# Nanobody swaps against a Fis family transcriptional regulator

The nanobody covered one face of a helix on its target, a Fis family transcriptional regulator, together with a neighbouring strand.

Target: MKALGKREMGRLERELVACLTDACETAKAEIVGFSWLTHRLDPEDFPGSLRITWVFEQEADKAAAVAGDAKARMLALTCQALDHAGIQLDHPAWHVRYDSEEACARVHGGDWGKRLQGH

Starting binder: EVQLVESGGGVVQPGRSLRLSCAASGFTFSSYVMHWVRQAPGKGLEWIGNILIYGYTFYNPSLKSLVTISRDDSTNTLYLQMNSLRAEDTAIYYCARGKGQSLSRSGPFDSWGKGTLVTVSS

Structure prediction before any mutation:
């Protein structure tokens, strides 16, 4: 793991956000039931702490996407965004999570702050 | 208890500039990506742009030369500067908070203001 300087971390997060936003908009046009994506990272543990969560409306849509061709697409879009941002991961798939509004509503009352911290 | 209150709307002549404000309360403003969205009469919602927690902005490509978004985390205020206003910019302008730390340009948004009306007419 590596700690990044404040300026370098700001630049990397800016580029990552731009690229993940583009990936999100692409996926909303292509993947049934996909709604939004987000990321979390700890600057003191980068890039290892990076997590990217793909959120669906319904659990059934998430399950279908993960079991089908959409999983490879989501991973490819994630890797493309990381590559454009200059972020190298040994195992990108280990950094990707899949979730749903339905599950968050059931378990955390719709509170994504709790949901994303509690993983 | 999240509240977003837009202000600064009104009637303005074509070619003029206008600055809108959005006062935020009930949450840690500095930790959220904030957005501006507008709705012209009889039209759907149009995303204007957003501003990230560290101040970088992204804009709808069709509007990026006409608008500037800024934030002041010390006063919990989001701003939209609009220049060279045209009749087609007549709309209700909303500020919106991104769901969680969502970066989506089209939502979902978890909180919205009531909007402020901008009318561009001679």
């Amino acid at each position: 793991m590596k700690a990044l300087g404040k300026r370098e971390m700001g630049r990397l997060e800016r580029e990552l956000v731009a690229c993940l936003t583009d990936a999100c908009e692409t996926a909303k046009a292509e993947i049934v039931g996909f709604s939004w994506l987000t990321h979390r990272l700890d600057p003191e543990d980068f890039p290892g702490s990076l997590r990217i969560t793909w959120v669906f409306e319904q659990e059934a849509d998430k399950a279908a996407a993960v079991a089908g061709d959409a999983k490879a697409r989501m991973l490819a879009l994630t890797c493309q965004a990381l590559d454009h941002a200059g972020i190298q991961l040994d195992h990108p798939a280990w950094h990707v999570r899949y979730d749903s509004e339905e599950a968050c509503a059931r378990v955390h009352g719709g509170d994504w702050g709790k949901r994303l911290q509690g993983h | 208890e999240v509240q977003l209150v837009e202000s600064g709307g009104g009637v303005v002549q074509p070619g003029r500039s206008l600055r809108l404000s959005c006062a935020a309360s009930g949450f840690t403003f500095s930790s959220y990506v904030m957005h501006w969205v507008r709705q012209a009469p009889g039209k759907g919602l149009e995303w204007i742009g957003n501003i990230l927690i560290y101040g970088y902005t992204f804009y709808n490509p069709s509007l990026k030369s006409l608008v500037t978004i800024s934030r002041d985390d010390s006063t919990n205020t989001l701003y939209l500067q609009m220049n060279s206003l045209r009749a087609e910019d007549t709309a209700i302008y909303y500020c919106a908070r991104g769901k969680g730390q969502s970066l989506s340009r089209s939502g979902p948004f978890d909180s919205w203001g009531k909007g402020t009306l901008v009318t561009v007419s001679s």

Numbering is sequential along each chain and follows no antibody scheme. At the start, the binder's CDR2 lay on target helix residues R14, V17 and A18. CDR3 met the helix further along, from T21 onward, and reached target W36 and T38 on the strand. All structures and binding effects were computed rather than measured, so they may be mistaken. Each mutant was made from the best design so far, the incumbent, and compared with it.

1. With F58Y+K99N, the binder's predicted hold on the target loosened sharply. Binder F58 had rested on target A18, while K99 lay against target W36 and W112 and formed a salt bridge with target E101. The mutant could not be placed reliably. Asparagine lacks lysine's reach and charge, a plausible cause, though neither swap was tested alone.

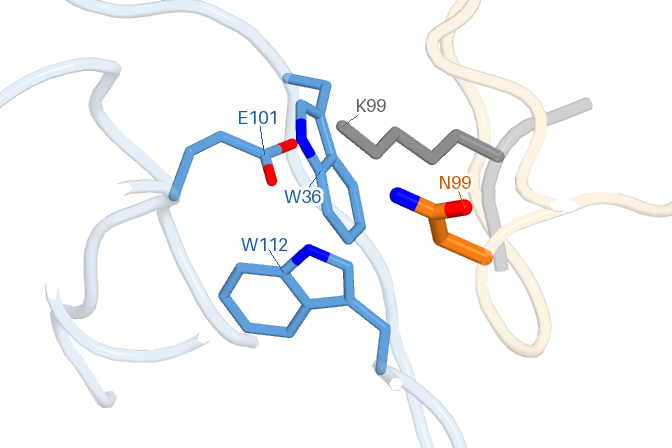
K99N near target W36, E101 and W112, with the old side chain gray, the new one orange and target residues blue. Throughout, dashed lines are the polar contacts of just the one model drawn; a bond that most other predictions lack is treated as absent in the text.

2. S102T outperformed the incumbent in predicted binding and was carried forward. In CDR3, serine had only grazed target L37 and T38, whereas threonine, with its extra methyl, settled on W36. The pose shifted, bringing binder L52 onto target E13 and binder Y54 onto target M9. These gains may have outweighed the loss of hydrogen bonds to target E25 and K28.

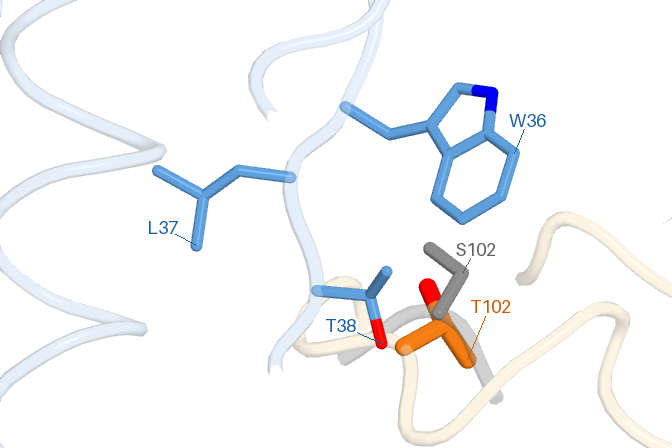
S102T near target W36, L37 and T38.

3. Introducing Q101Y+P108S decreased predicted affinity. Binder Q101 had made a backbone hydrogen bond to target T38. In a shifted pose, tyrosine spread across the target's helix and strand, hydrogen bonding with L37 and H39. Serine, however, lost proline's contact with target W36, and the tyrosine's broader contacts apparently did not compensate.

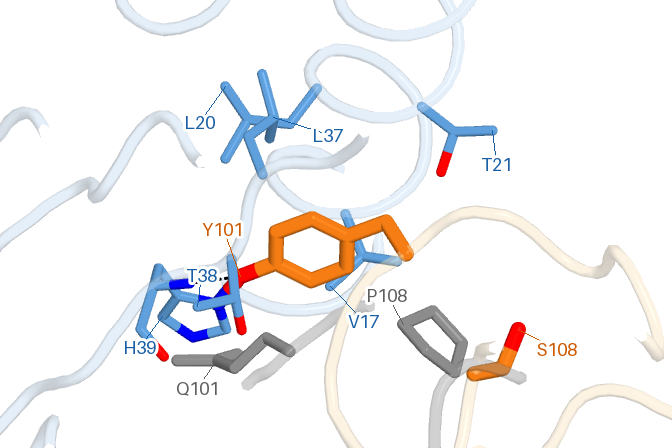
Q101Y+P108S near target V17, L20, T21 and L37 to H39, with the old binder laid onto the new pose.

4. Swapping in Y56F+T102V left a weaker predicted binder. Phenylalanine kept tyrosine's contacts with target G10, R11 and R14, while the pose shifted and binder residue 102 left target W36 for L20, T21, C24, L37 and T38. Each swap removed a hydroxyl, and either loss could have mattered.

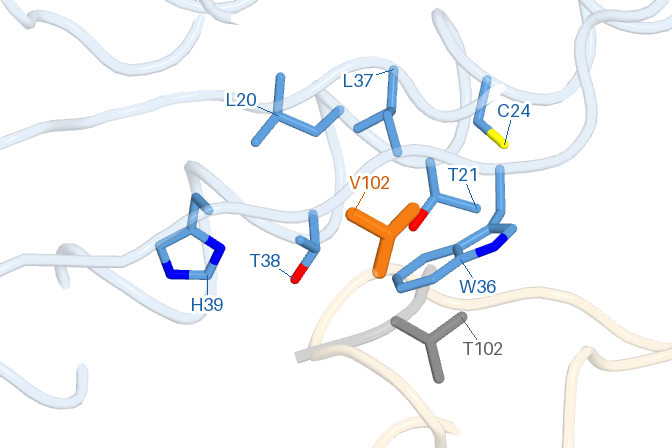
T102V near target L20, T21, C24 and W36 to H39.

5. F58V gave a loss in predicted affinity. The binder's ring had spanned target R14, V17 and A18, but valine reached only R14. Binder T102 gained hydrogen bonds to the strand, while Y54 and L103 each lost a helix contact. This stretch of helix seemed to need a larger side chain to cover it.

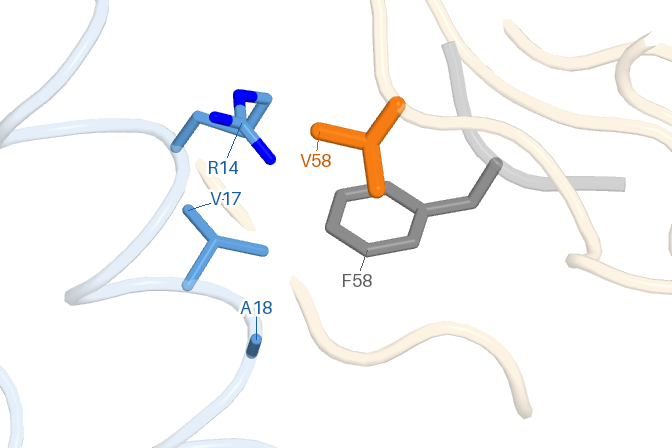
F58V near target R14, V17 and A18.

6. With K99E+L103H+P108V, the modelled grip became much looser. Binder L103 had touched target V17 and T21, and both K99 and P108 had leaned on target W36. No dependable pose emerged. Glutamate in place of lysine would be expected to repel target E101, although the other swaps may have contributed.

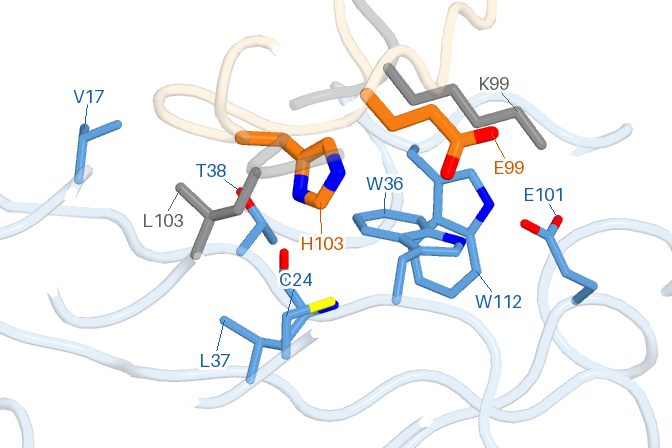
K99E+L103H near target V17, C24, W36, E101 and W112.

7. Y56L+F58W underperformed the incumbent in predicted binding. The original rings had covered the target helix from G10 to A18, flanking R14, and the mutant's placement was uncertain. Removing one ring and enlarging the other may have spoiled that fit.

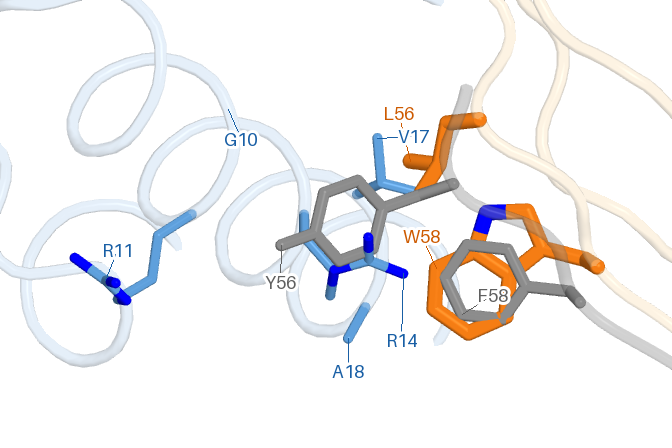
Y56L+F58W near target G10, R11, R14, V17 and A18.

8. Introducing I53R+S104A+S106G increased predicted affinity, and all three were carried forward. Binder I53 had offered target E13 a backbone hydrogen bond. Arginine formed a salt bridge with E13 and a hydrogen bond to the backbone of target L41. Binder S104 had skimmed target E25 and K28, whereas alanine sat against T21 with a backbone hydrogen bond. Binder residue 106 had no stable contact before or after, while T102 gained contacts with target L20 and H39. Both the charge pair and the closer CDR3 fit plausibly helped.

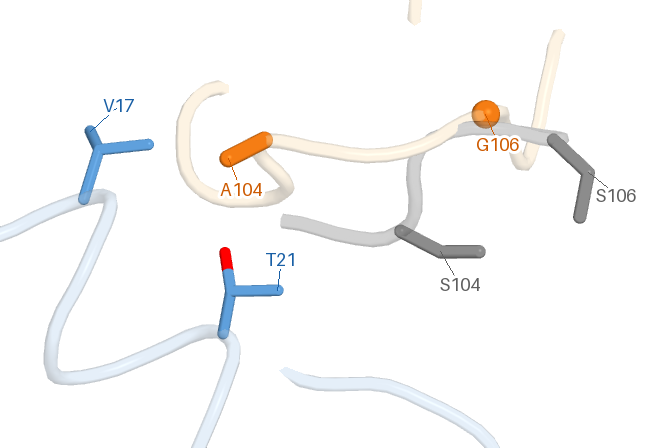
S104A+S106G near target V17 and T21, with the old binder laid onto the new pose.

9. Swapping in Y32N+F58L+R105H weakened predicted binding. In CDR1, Y32 had only brushed target G113, and asparagine made no lasting contact. Leucine kept phenylalanine's helix partners. Histidine touched target E25 but gave up arginine's contact with T21 and salt bridge with D22, perhaps the main cost.

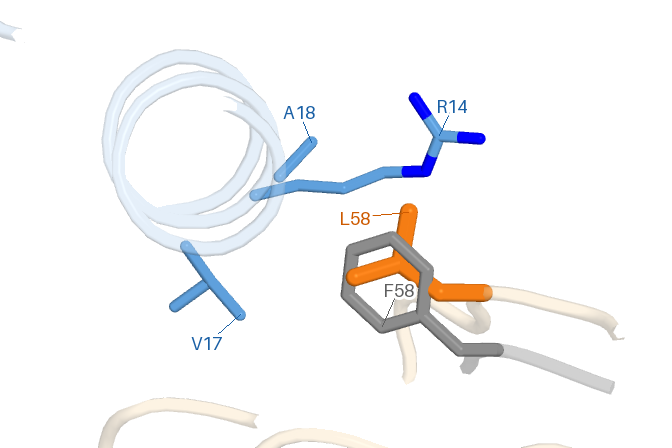
F58L near target R14, V17 and A18.

10. R53N brought a drop in predicted affinity. The shorter, neutral asparagine lost both the salt bridge with target E13 and the hydrogen bond to target L41, and found no replacement. This single swap supported a contribution from the arginine itself.

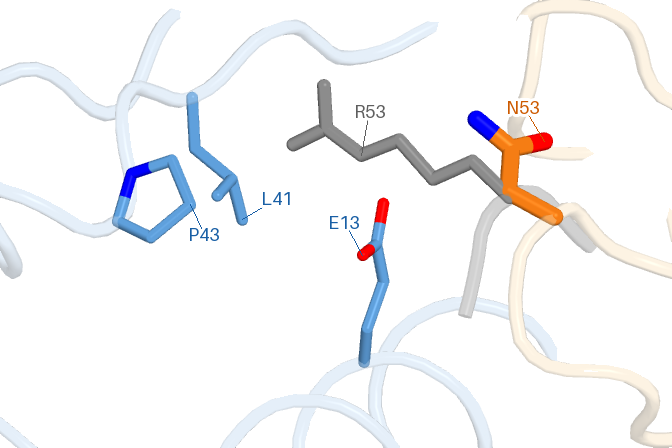
R53N near target E13, L41 and P43.

11. With T102S+L103S, the predicted hold tightened, and this mutant became the incumbent. Back to serine, binder residue 102 kept all of threonine's contacts, nestling against target L20, L37 and T38 and hydrogen bonding with T21 and H39. Binder L103 had rested on target C24, while its replacement only grazed V17 and T21. The contacts did not explain the gain.

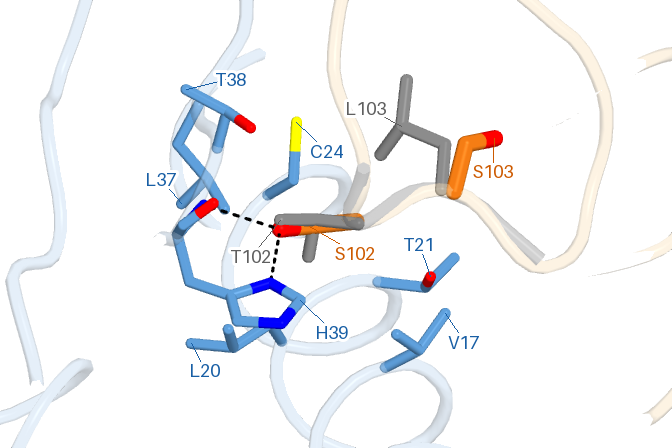
T102S+L103S near target V17, L20, T21, C24 and L37 to H39.

12. A104W fell far short of the incumbent in predicted binding. Tryptophan covered target T21, C24 and E25 but lacked alanine's backbone hydrogen bond to T21. Binder S102 also lost its bond to target T21, and binder R105 its salt bridge with target D22. The bulky ring probably displaced its neighbours.

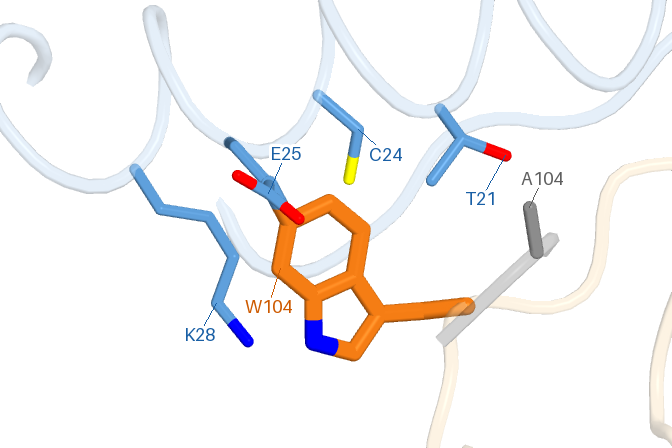
A104W near target T21, C24, E25 and K28, with the old binder laid onto the new pose.

13. Introducing Q101G+G107R greatly decreased predicted affinity. Binder Q101 had made a backbone hydrogen bond to target T38, while G107 had no regular partner. The mutant yielded no trustworthy pose. Because glycine permits unusual backbone angles, adding one and removing another may have reshaped CDR3.

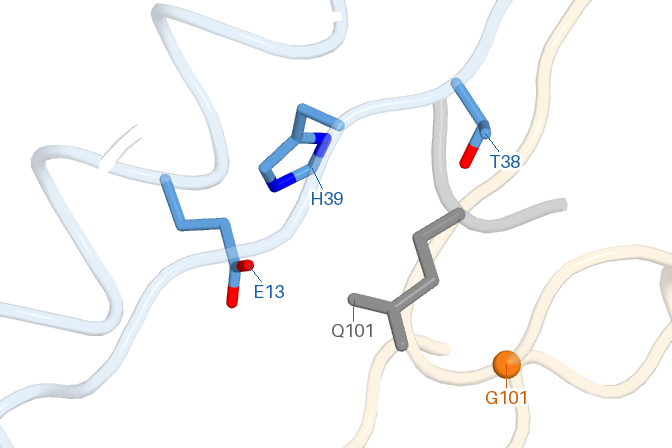
Q101G near target E13, T38 and H39, with the mutant laid onto the earlier design's pose.

14. Swapping in R53I+S103L+A104S left a much weaker predicted binder. The salt bridge with target E13 vanished and the pose shifted. Leucine took over the contacts with target L20 and T38 from binder S102, which moved to target W36, and binder residue 104 left target T21 for K28 and W36. This mutant was the starting sequence plus S106G, suggesting that the glycine alone did not account for the earlier gains.

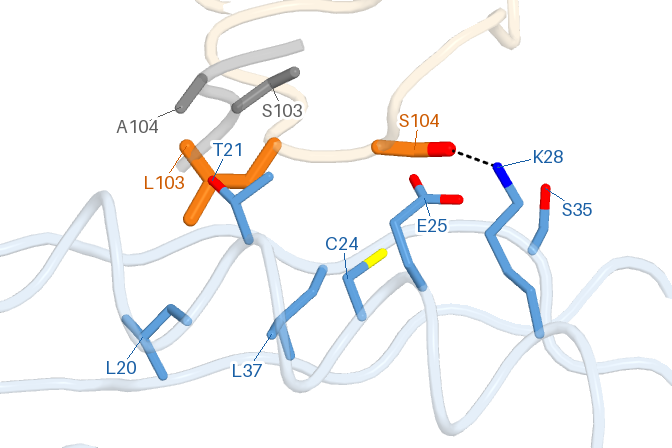
S103L+A104S near target L20, T21, C24, E25, K28 and L37.

15. Y56Q+S103Y gave a large loss in predicted affinity. Binder Y56 had lain over target G10, R11 and R14, while S103 hardly reached V17 and T21. With no reliable pose, the cause was unclear, but a missing ring in CDR2 and crowding in CDR3 were both plausible.

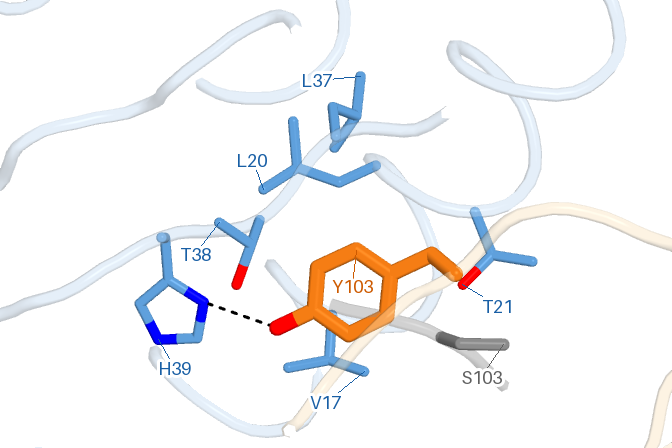
S103Y near target V17, L20, T21 and L37 to H39.

16. With L52E+F58M, the computed hold slackened greatly. Both original residues had contacted target R14 and V17. Glutamate kept only V17, methionine moved to target T21, and binder Y54 and Y56 slid along the helix away from target G10. Placing a charge against valine, losing the ring, or both may have dislodged CDR2.

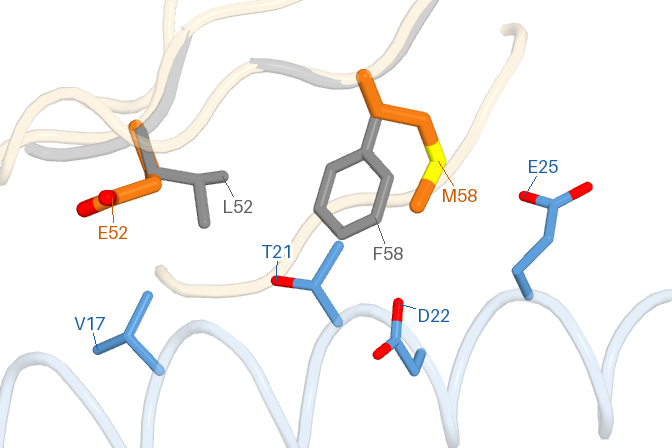
L52E+F58M near target V17, T21, D22 and E25, with the old binder laid onto the new pose.

17. G100Y+A104T ranked far below the incumbent in predicted binding. Glycine had scarcely met target W36 and T38, whereas tyrosine reached target R40 and L116 and made a backbone hydrogen bond to T38. Threonine kept alanine's contacts with target T21. Binder R105, however, lost its salt bridge with target D22, possibly because the added bulk strained the loop.

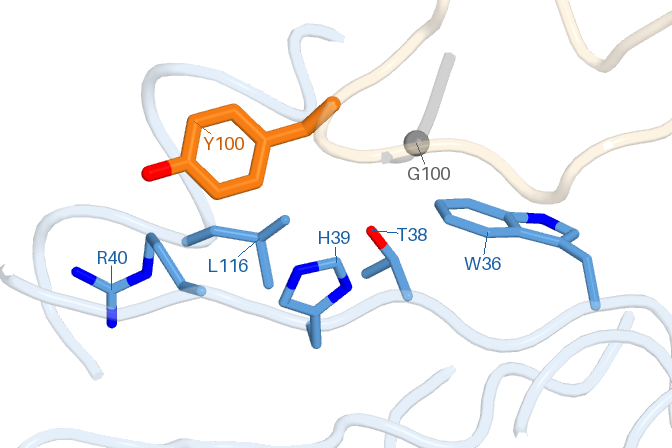
G100Y near target W36, T38, H39, R40 and L116.

18. Introducing Q101G+S102G lowered predicted affinity steeply. The backbone hydrogen bond to target T38 passed from binder residue 101 to 102, but serine's snug fit and its bonds to target T21 and H39 disappeared. The salt bridge from binder R105 to target D22 also broke. A run of glycines may have left the loop too flexible.

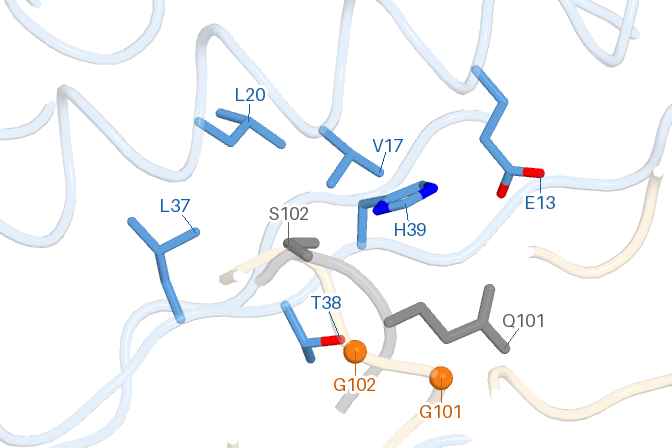
Q101G+S102G near target E13, V17, L20 and L37 to H39.

The best design was mutant 11, which differed from the start by I53R+L103S+S104A+S106G. It was predicted to bind far better than the starting binder, and its interface was modelled with confidence.

Final binder: EVQLVESGGGVVQPGRSLRLSCAASGFTFSSYVMHWVRQAPGKGLEWIGNILRYGYTFYNPSLKSLVTISRDDSTNTLYLQMNSLRAEDTAIYYCARGKGQSSARGGPFDSWGKGTLVTVSS

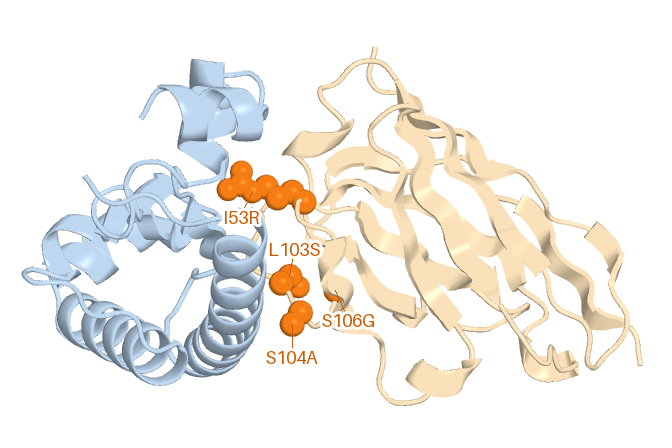
The final complex, with the target pale blue, the binder pale orange and side chains that differ from the start as orange spheres.

On the target helix, the predictions favored broad nonpolar cover from CDR2, with binder L52, Y54, Y56 and F58 spread from target K6 to A18. Every mutant that changed F58 or Y56 fared worse, though only F58V isolated either position. Beside this patch they favored a long, positive side chain at binder position 53, paired with target E13.

In CDR3, they favored two more positive residues, binder K99 for target E101, W36 and W112, and binder R105 for target D22, although neither was swapped alone. Between them, small side chains did best: binder S102 fitted between helix and strand, S103 made little contact, and A104 lay close against target T21. Binder Q101 and P108 completed the cover of the strand at target T38 and W36. The predictions argued against bulk at binder position 104 and, less directly, against removing the positive charges, adding a negative one at 52, or placing glycines at 101 and 102. Larger side chains often touched more of the target yet came with weaker predicted binding when existing contacts were lost.